Substitutions in a nanobody against a Pasteurellaceae autotransporter

The starting design is a nanobody modelled against an autotransporter outer membrane beta-barrel domain-containing protein from Pasteurellaceae, where it lies across several strands and their neighbouring loops.

Target sequence, possibly one domain of the protein: MHAESGQLVLKQGSLTVANIILGEKSELMFASDYELNGKFTHQGKFTFAHHEPTPVFKNVTINEDYQGHNGTLHLSADFNGTTNPTDTLFIRGNATGKTRVAIHHIGADAENAVNGVKIIETNTSTDNAFV

Starting nanobody: QVQLQESGGGLVQAGGSLRLSCAASGRISNIFNLGWYRQAPGKERELVATINSYGRPYYADSVRGRFTIARDNAKNTVYLQMNSLNPEDTAVYYCNALQNRRATPEGEWYWGQGTQVTVSS

Folding the sequences together gives this model.
Amino acid sequence: MHAESGQLVLKQGSLTVANIILGEKSELMFASDYELNGKFTHQGKFTFAHHEPTPVFKNVTINEDYQGHNGTLHLSADFNGTTNPTDTLFIRGNATGKTRVAIHHIGADAENAVNGVKIIETNTSTDNAFV
Amino acid sequence: QVQLQESGGGLVQAGGSLRLSCAASGRISNIFNLGWYRQAPGKERELVATINSYGRPYYADSVRGRFTIARDNAKNTVYLQMNSLNPEDTAVYYCNALQNRRATPEGEWYWGQGTQVTVSS
């Protein structure tokens, strides 16, 4: 699969292909939990969709390797100091390249960061794969 | 908070079969994905197989058609049936679990202690 432009909204399920290529002008938006079964190359926008006033946090799993090409990853977190629910990206393969991470903080208390909180989990990751 | 206990490893001749088991205990209510990794001497750990909460498996290319992953939700156990084993399958096999919606320093990714599988020629 090669997305060169536009927005693809994924609603509940999985996608199984050999390669998933997200180009610079494209957005892949997850409306629910999702599994990506294929090698993922990311140059565009990878977005966990949000609904207010009642956010729903999601897990997205990539079952193979992830390669960042300066794309962006948009997740949300509610660092409320107790449960700290977040969107979570699981990469079961190895993460390389560079991806910029943007976290949307829900609520007033963004200071409750977050040191040591894992929102992205990988089998292995090169230094600065997510910045 | 989640403990994973592997069993079933051992020594087997090429062409033979083994079945690995992994029992999950502790706070297991939010486990949504279970899997097996392996690490051979001098190599990086690699994914072998996964199974999601709906029972849908995923296999690495190197084991597809030879290995089968299954889960028994009543026993909170995942199995890896390994057939047509060859010496390249020699590794420590690790059970792995993914758990929902908890932000911690350790993450939501849990590992067992590993079980050795050795395939002799």
């Amino acid at each position: 699969m090669h997305a060169e432009s536009g927005q693809l909204v994924l609603k509940q399920g999985s996608l199984t292909v050999a390669n998933i290529i997200l180009g610079e002008k494209s957005e892949l938006m997850f409306a629910s939990d999702y599994e990506l079964n294929g090698k993922f190359t990311h140059q565009g926008k990878f977005t966990f969709a949000h609904h207010e006033p009642t956010p729903v946090f999601k897990n997205v799993t990539i079952n193979e390797d992830y390669q960042g090409h300066n794309g962006t990853l948009h997740l949300s977190a509610d660092f409320n100091g107790t449960t700290n629910p977040t969107d979570t990206l699981f990469i079961r393969g190895n993460a390389t390249g560079k991806t910029r991470v943007a976290i949307h903080h829900i609520g007033a208390d963004a200071e409750n960061a977050v040191n040591g909180v894992k929102i992205i989990e990988t089998n292995t990751s090169t230094d600065n794969a997510f910045v | 908070q989640v403990q994973l206990q592997e069993s079933g490893g051992g020594l087997v001749q090429a062409g033979g079969s083994l079945r690995l088991s992994c029992a999950a205990s502790g706070r297991i209510s939010n486990i949504f994905n279970l899997g097996w990794y392996r690490q051979a001497p001098g190599k990086e750990r690699e994914l072998v197989a996964t199974i999601n909460s709906y029972g849908r498996p995923y296999y690495a290319d190197s084991v597809r058609g030879r290995f089968t992953i299954a889960r028994d939700n009543a026993k909170n156990t995942v199995y890896l049936q390994m057939n047509s084993l060859n010496p390249e399958d020699t590794a420590v096999y690790y059970c792995n679990a993914l758990q929902n919606r908890r932000a911690t320093p350790e993450g939501e990714w849990y590992w067992g202690q590993g079980t050795q599988v050795t395939v002799s020629s």

Numbering runs sequentially along each chain and follows no antibody scheme. Target Arg92 is surrounded by binder Asn33, Tyr37, Leu47, Thr50, Asn96, Leu98 and Trp109, while target Phe90 meets binder Phe32, Leu98, Glu108 and Trp109. The CDR2 loop lies against target Glu35, Asn37, Asn63 and Glu64. All structures and changes in binding come from computer prediction, with no laboratory measurement.

What does Pro105→Gly do in CDR3? Computed binding stays about level, and the parent is kept. Proline only grazes target Gly116 and Lys118, and glycine only grazes target Thr83, so there seems to be little contact to lose.

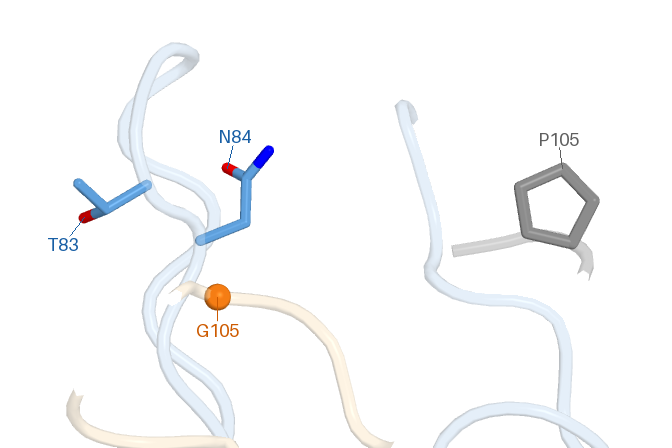
Pro105→Gly near target Thr83 and Asn84, with the parent overlaid on the mutant's pose, the old residue gray, the new orange and the target's blue. Throughout, dashed lines are the polar contacts of just the one model drawn; the text follows the consensus of the predictions, so the two can differ.

How does Asn33→Gln + Leu98→Gln + Pro105→His + Trp109→His fare? Computed binding drops steeply, and the mutant cannot be placed reliably. In the parent, Asn33 hydrogen-bonds to target Arg92, while Leu98 and Trp109 cover target Phe90 and Arg92. Making that cover more polar may be the cost, though no substitution is isolated.

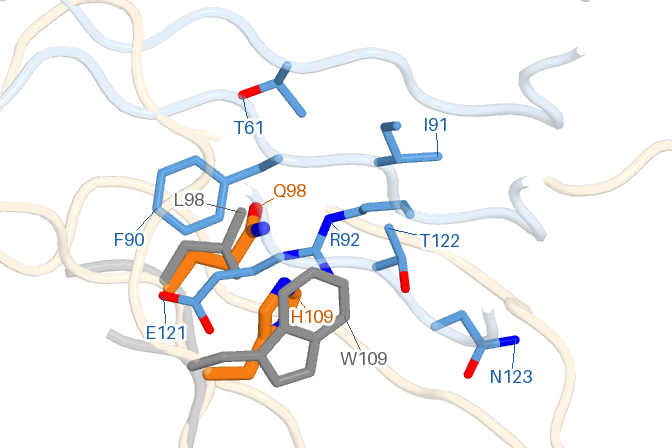
Trp109→His and Leu98→Gln on the parent's pose, near target Phe90, Arg92 and Glu121.

What follows from Tyr58→Leu in CDR2? Computed binding goes far down, leaving no dependable pose. Tyrosine rests against target Asn37, Asn63 and Glu64 and hydrogen-bonds to Glu64. Leucine has neither the flat ring nor the hydroxyl, and probably fits this polar patch poorly.

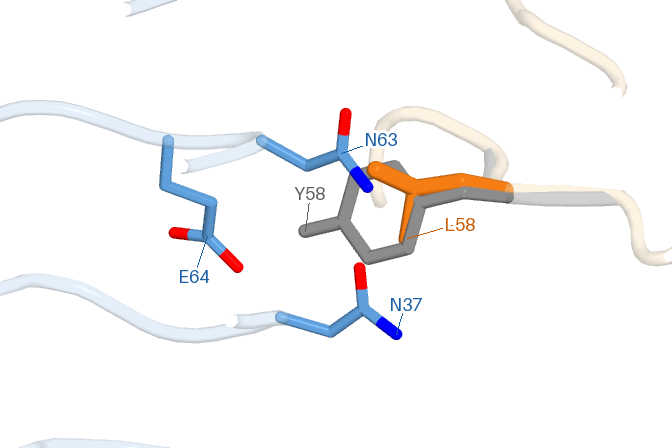
Tyr58→Leu on the parent's pose, beside target Asn37, Asn63 and Glu64.

What about Asn52→His, also in CDR2? It lowers computed binding. Histidine still touches target Glu35 but loses asparagine's hydrogen bond to it, perhaps because the ring cannot put a donor in the same place.

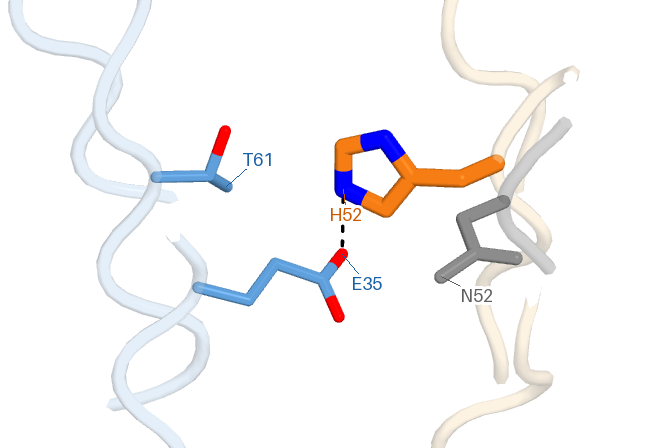
Asn52→His with target Glu35 and Thr61.

What happens with Glu108→Gly in CDR3? Computed binding goes up, and this mutant becomes the parent. Glutamate lies against target Phe90 and bonds through its backbone to target Glu121, whereas glycine hardly reaches either. Elsewhere, binder Glu44 gains a hydrogen bond to target Asn94, and binder Asn100 loses one to target Asn59. The benefit may come from removing a negative charge near target Glu121.

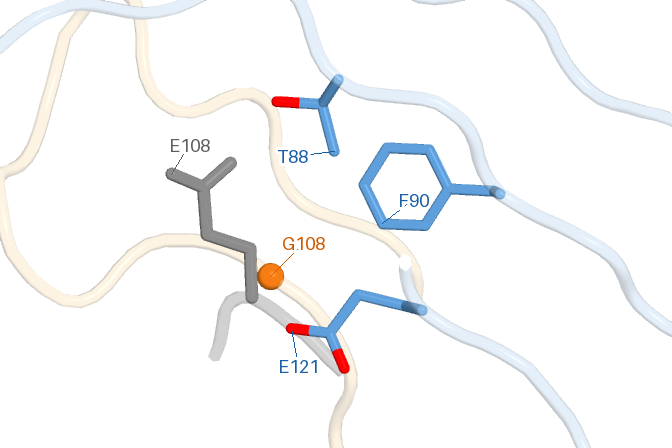
Glu108→Gly with target Thr88, Phe90 and Glu121.

How does CDR3 respond to Asn100→Tyr? Computed binding falls sharply. Asparagine now only brushes target Asn59, while tyrosine settles against target Asp33 and Asn59, and binder Arg102 loses its contact with target Phe57. The rigid ring may displace the loop, though the contacts hardly explain so large a fall.

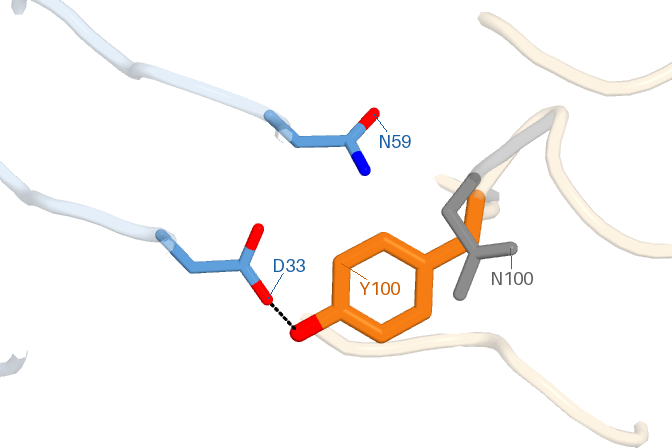
Asn100→Tyr with target Asp33 and Asn59.

What comes of Tyr58→Thr? Computed binding goes down. Threonine keeps the contact with target Asn37 but appears too short to reach target Asn63 and Glu64. The hydrogen bond from binder Glu44 to target Asn94 also disappears.

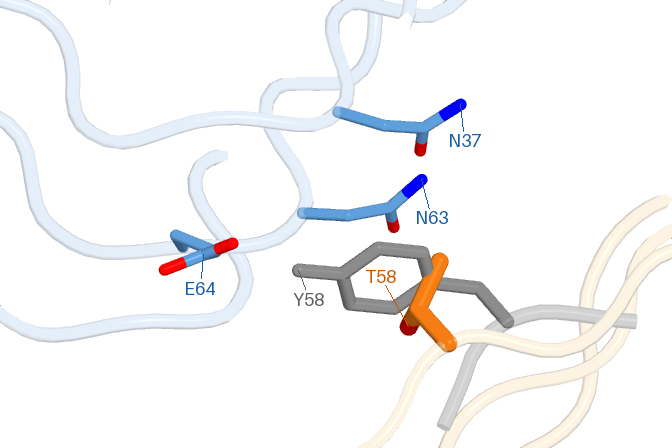
Tyr58→Thr with target Asn37, Asn63 and Glu64.

What is the effect of Trp109→Met in CDR3? Computed binding rises, making this the new parent. Methionine gives up tryptophan's contacts with target Ile91 and Asn123, keeps those with Phe90, Arg92, Glu121 and Thr122, and adds a backbone hydrogen bond to Glu121. Binder Tyr37 moves its hydrogen bond from the backbone of target Arg92 to that of target Asn63. A flexible, nonpolar chain may fit here more easily than a broad ring.

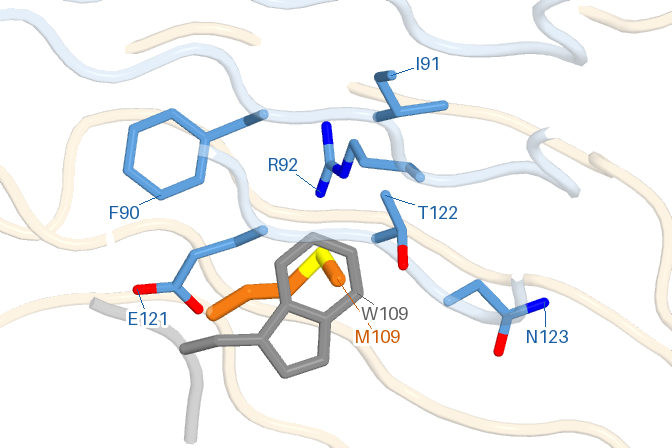
Trp109→Met with target Phe90, Arg92, Glu121 and Thr122.

Where does Pro105→Tyr lead? Computed binding is essentially unchanged, and the parent stays. Proline now rests on target Thr83, while tyrosine finds no lasting partner. Binder Arg101 trades a hydrogen bond to target Thr86 for a salt bridge with target Glu121, which may even things out.

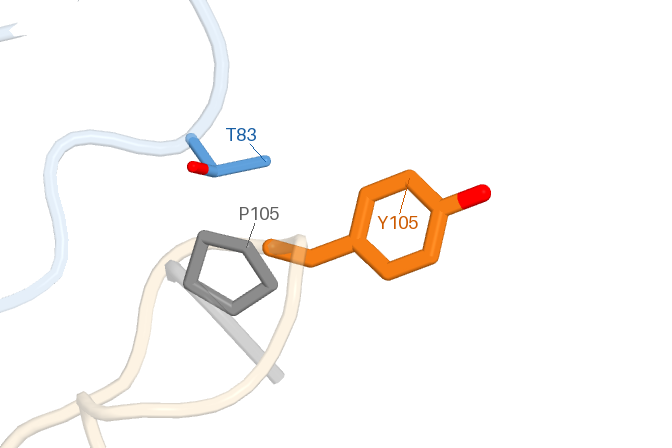
Pro105→Tyr with target Thr83.

How does Thr50→Leu in CDR2 turn out? It sends computed binding far down. Threonine touches target Asn63, and leucine reaches target Arg92 as well. Binder Tyr37 gains hydrogen bonds to that arginine, but binder Asn33 stops packing against it and binder Leu47 leaves target Glu64. The larger, nonpolar side chain may crowd a polar site.

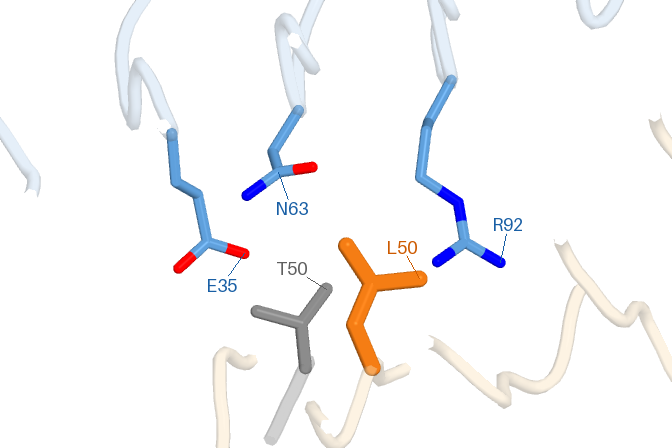
Thr50→Leu with target Glu35, Asn63 and Arg92.

What results from Gly35→Arg + Tyr58→Leu + Gly107→Ala + Gly108→Thr? Computed binding plunges, and no trustworthy pose emerges. The parent's Gly35 lies near target Arg92, where another arginine could be repelled, and its other two glycines skim target Glu121. Tyr58→Leu, which removes the hydrogen bond to target Glu64, is very costly alone in the starting design and might suffice here.

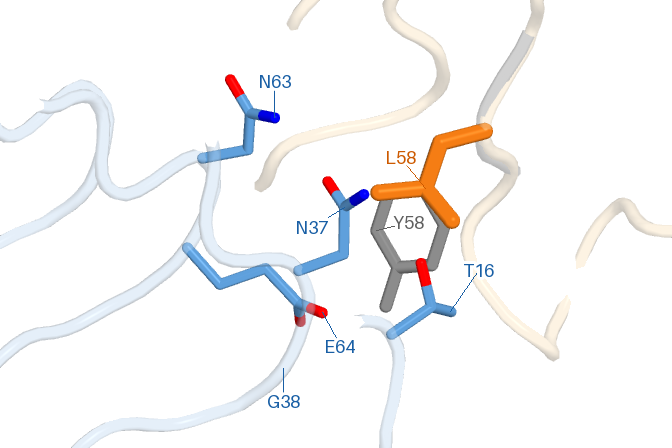
Tyr58→Leu on the parent's pose, near target Thr16, Asn37 and Glu64.

What does Met109→Glu do? Computed binding goes down heavily. Methionine's packing against target Phe90, Arg92, Glu121 and Thr122 gives way to a negative charge beside Glu121. Repulsion and lost nonpolar contact probably both contribute.

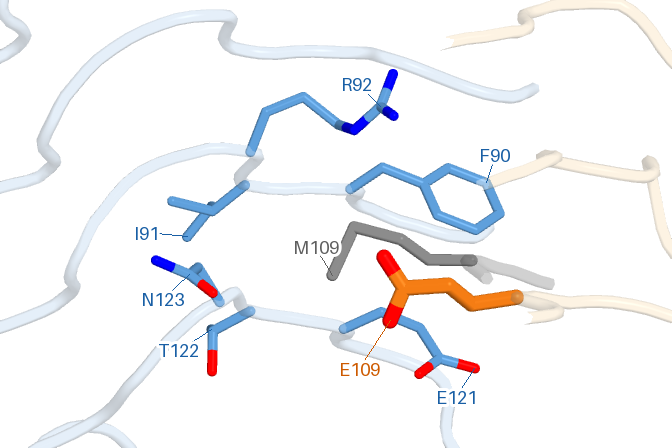
Met109→Glu with target Phe90, Arg92, Glu121 and Thr122.

And Leu34→Ser + Gly35→Leu + Ala97→Gly + Arg101→Glu? Computed binding declines. Binder positions 34 and 97 remain at the fringe of target Arg92, and Leu35 gains contact with target Asn63 and Arg92. Arg101's hydrogen bonds to target Thr86 and the backbone of target Lys118 vanish, and glutamate finds no steady replacement. That loss is a plausible cause, but it cannot be separated from the other changes.

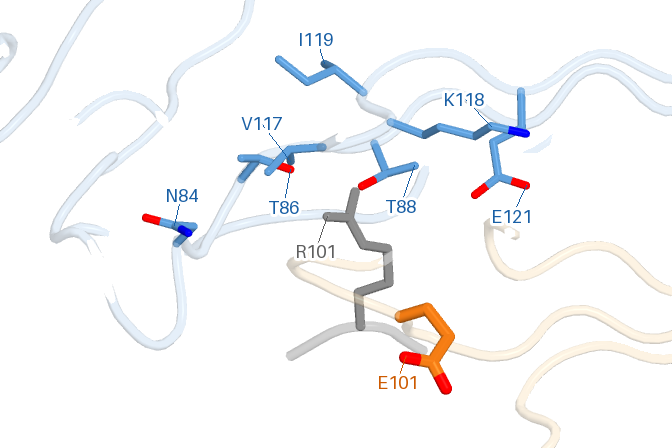
Arg101→Glu with target Thr86, Lys118 and Glu121.

What happens with Asn100→Arg + Arg101→Asp + Gly107→Ala + Met109→Gln? Computed binding goes down and the pose shifts. Arg100 swaps asparagine's hydrogen bond to target Asn59 for packing there and a salt bridge with target Asp33, while Ala107 stays peripheral. Asp101, however, loses arginine's hydrogen bonds, and Gln109 replaces methionine's packing with a bond to the backbone of target Thr122. These losses may outweigh the new charge pair.

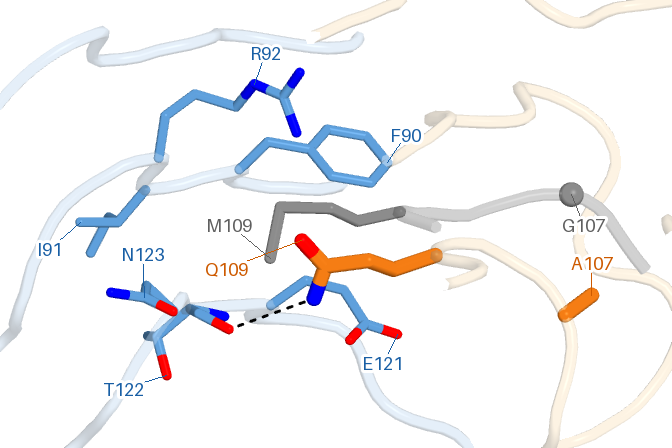
Met109→Gln and Gly107→Ala with target Phe90, Glu121 and Thr122.

How does Asn33→Gly + Leu34→Tyr + Arg102→Pro + Pro105→Gly compare with the parent? Its computed binding is lower. In CDR1, Gly33 loses hydrogen bonds to target Glu35 and Arg92, although Tyr34's backbone gains one to that arginine. Pro102 touches target Pro85 but gives up a salt bridge with target Asp33 and contacts with target Phe57, and Gly105 leaves target Thr83. The lost polar pairings are the likelier cause.

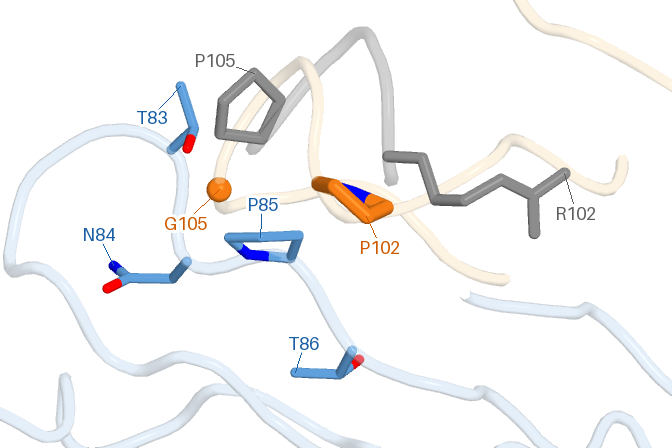
Arg102→Pro and Pro105→Gly near target Thr83 and Pro85, with the parent overlaid on the mutant's pose.

What comes of Leu34→Tyr + Tyr58→Phe + Asn100→Arg + Pro105→Gly? Computed binding goes up, and all four are kept. Phe58 lacks tyrosine's hydrogen bond but lies against target Asn37, Asn63 and Glu64, and Arg100 forms a salt bridge with target Asp33. Tyr34 scarcely meets target Arg92, and Gly105 has no steady partner. Binder Tyr37 and Arg45 regain contacts with target Asn123, while binder Asn33 loses its bond to target Glu35. The salt bridge may help, but it also occurs in a mutant with lower computed binding, and no single substitution can take the credit.

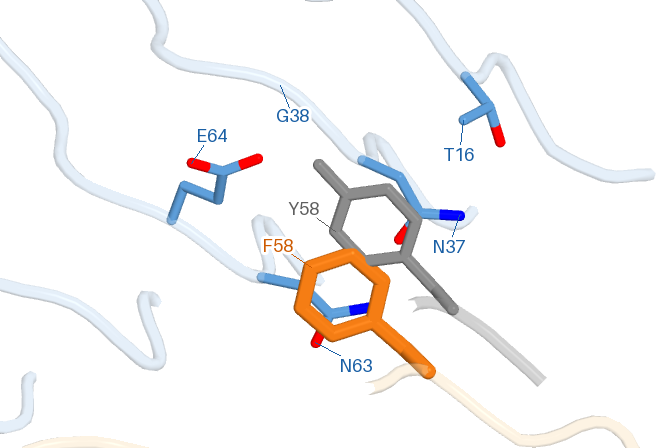
Tyr58→Phe with target Asn37, Asn63 and Glu64.

This mutant is the best overall, with computed binding far above the start and a confidently predicted interface. It carries Leu34→Tyr + Tyr58→Phe + Asn100→Arg + Pro105→Gly + Glu108→Gly + Trp109→Met.

Final nanobody: QVQLQESGGGLVQAGGSLRLSCAASGRISNIFNYGWYRQAPGKERELVATINSYGRPFYADSVRGRFTIARDNAKNTVYLQMNSLNPEDTAVYYCNALQRRRATGEGGMYWGQGTQVTVSS

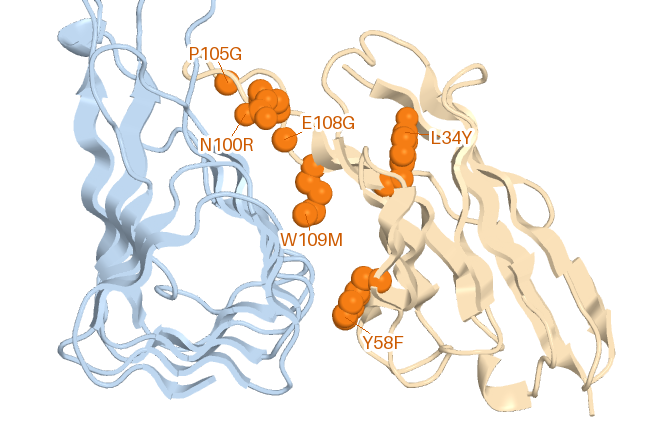
The final complex, with the target pale blue, the binder pale orange and side chains that differ from the start as orange spheres.

What does this target want from a binder? The predictions favor keeping target Arg92 enclosed by binder Asn33, Tyr37, Leu47, Thr50, Asn96 and Leu98, and target Phe90 covered by binder Phe32 and Leu98. In CDR2 they favor a small threonine at 50, a hydrogen-bonding asparagine at 52 and an aromatic ring at 58, whose hydroxyl appears dispensable. In CDR3, glycine at 108 and methionine at 109 each raise computed binding as single substitutions, while 105 tolerates very different residues. Arginines at 100 and 101 complement target Asp33 and Glu121, though their support comes only from combined substitutions.

The predictions argue against acidic side chains near target Glu121, at binder position 109 and probably at 101 and 108. They also disfavor leucine at 50 or 58, histidine at 52, tyrosine at 100 and, less certainly, neutral polar residues at 109.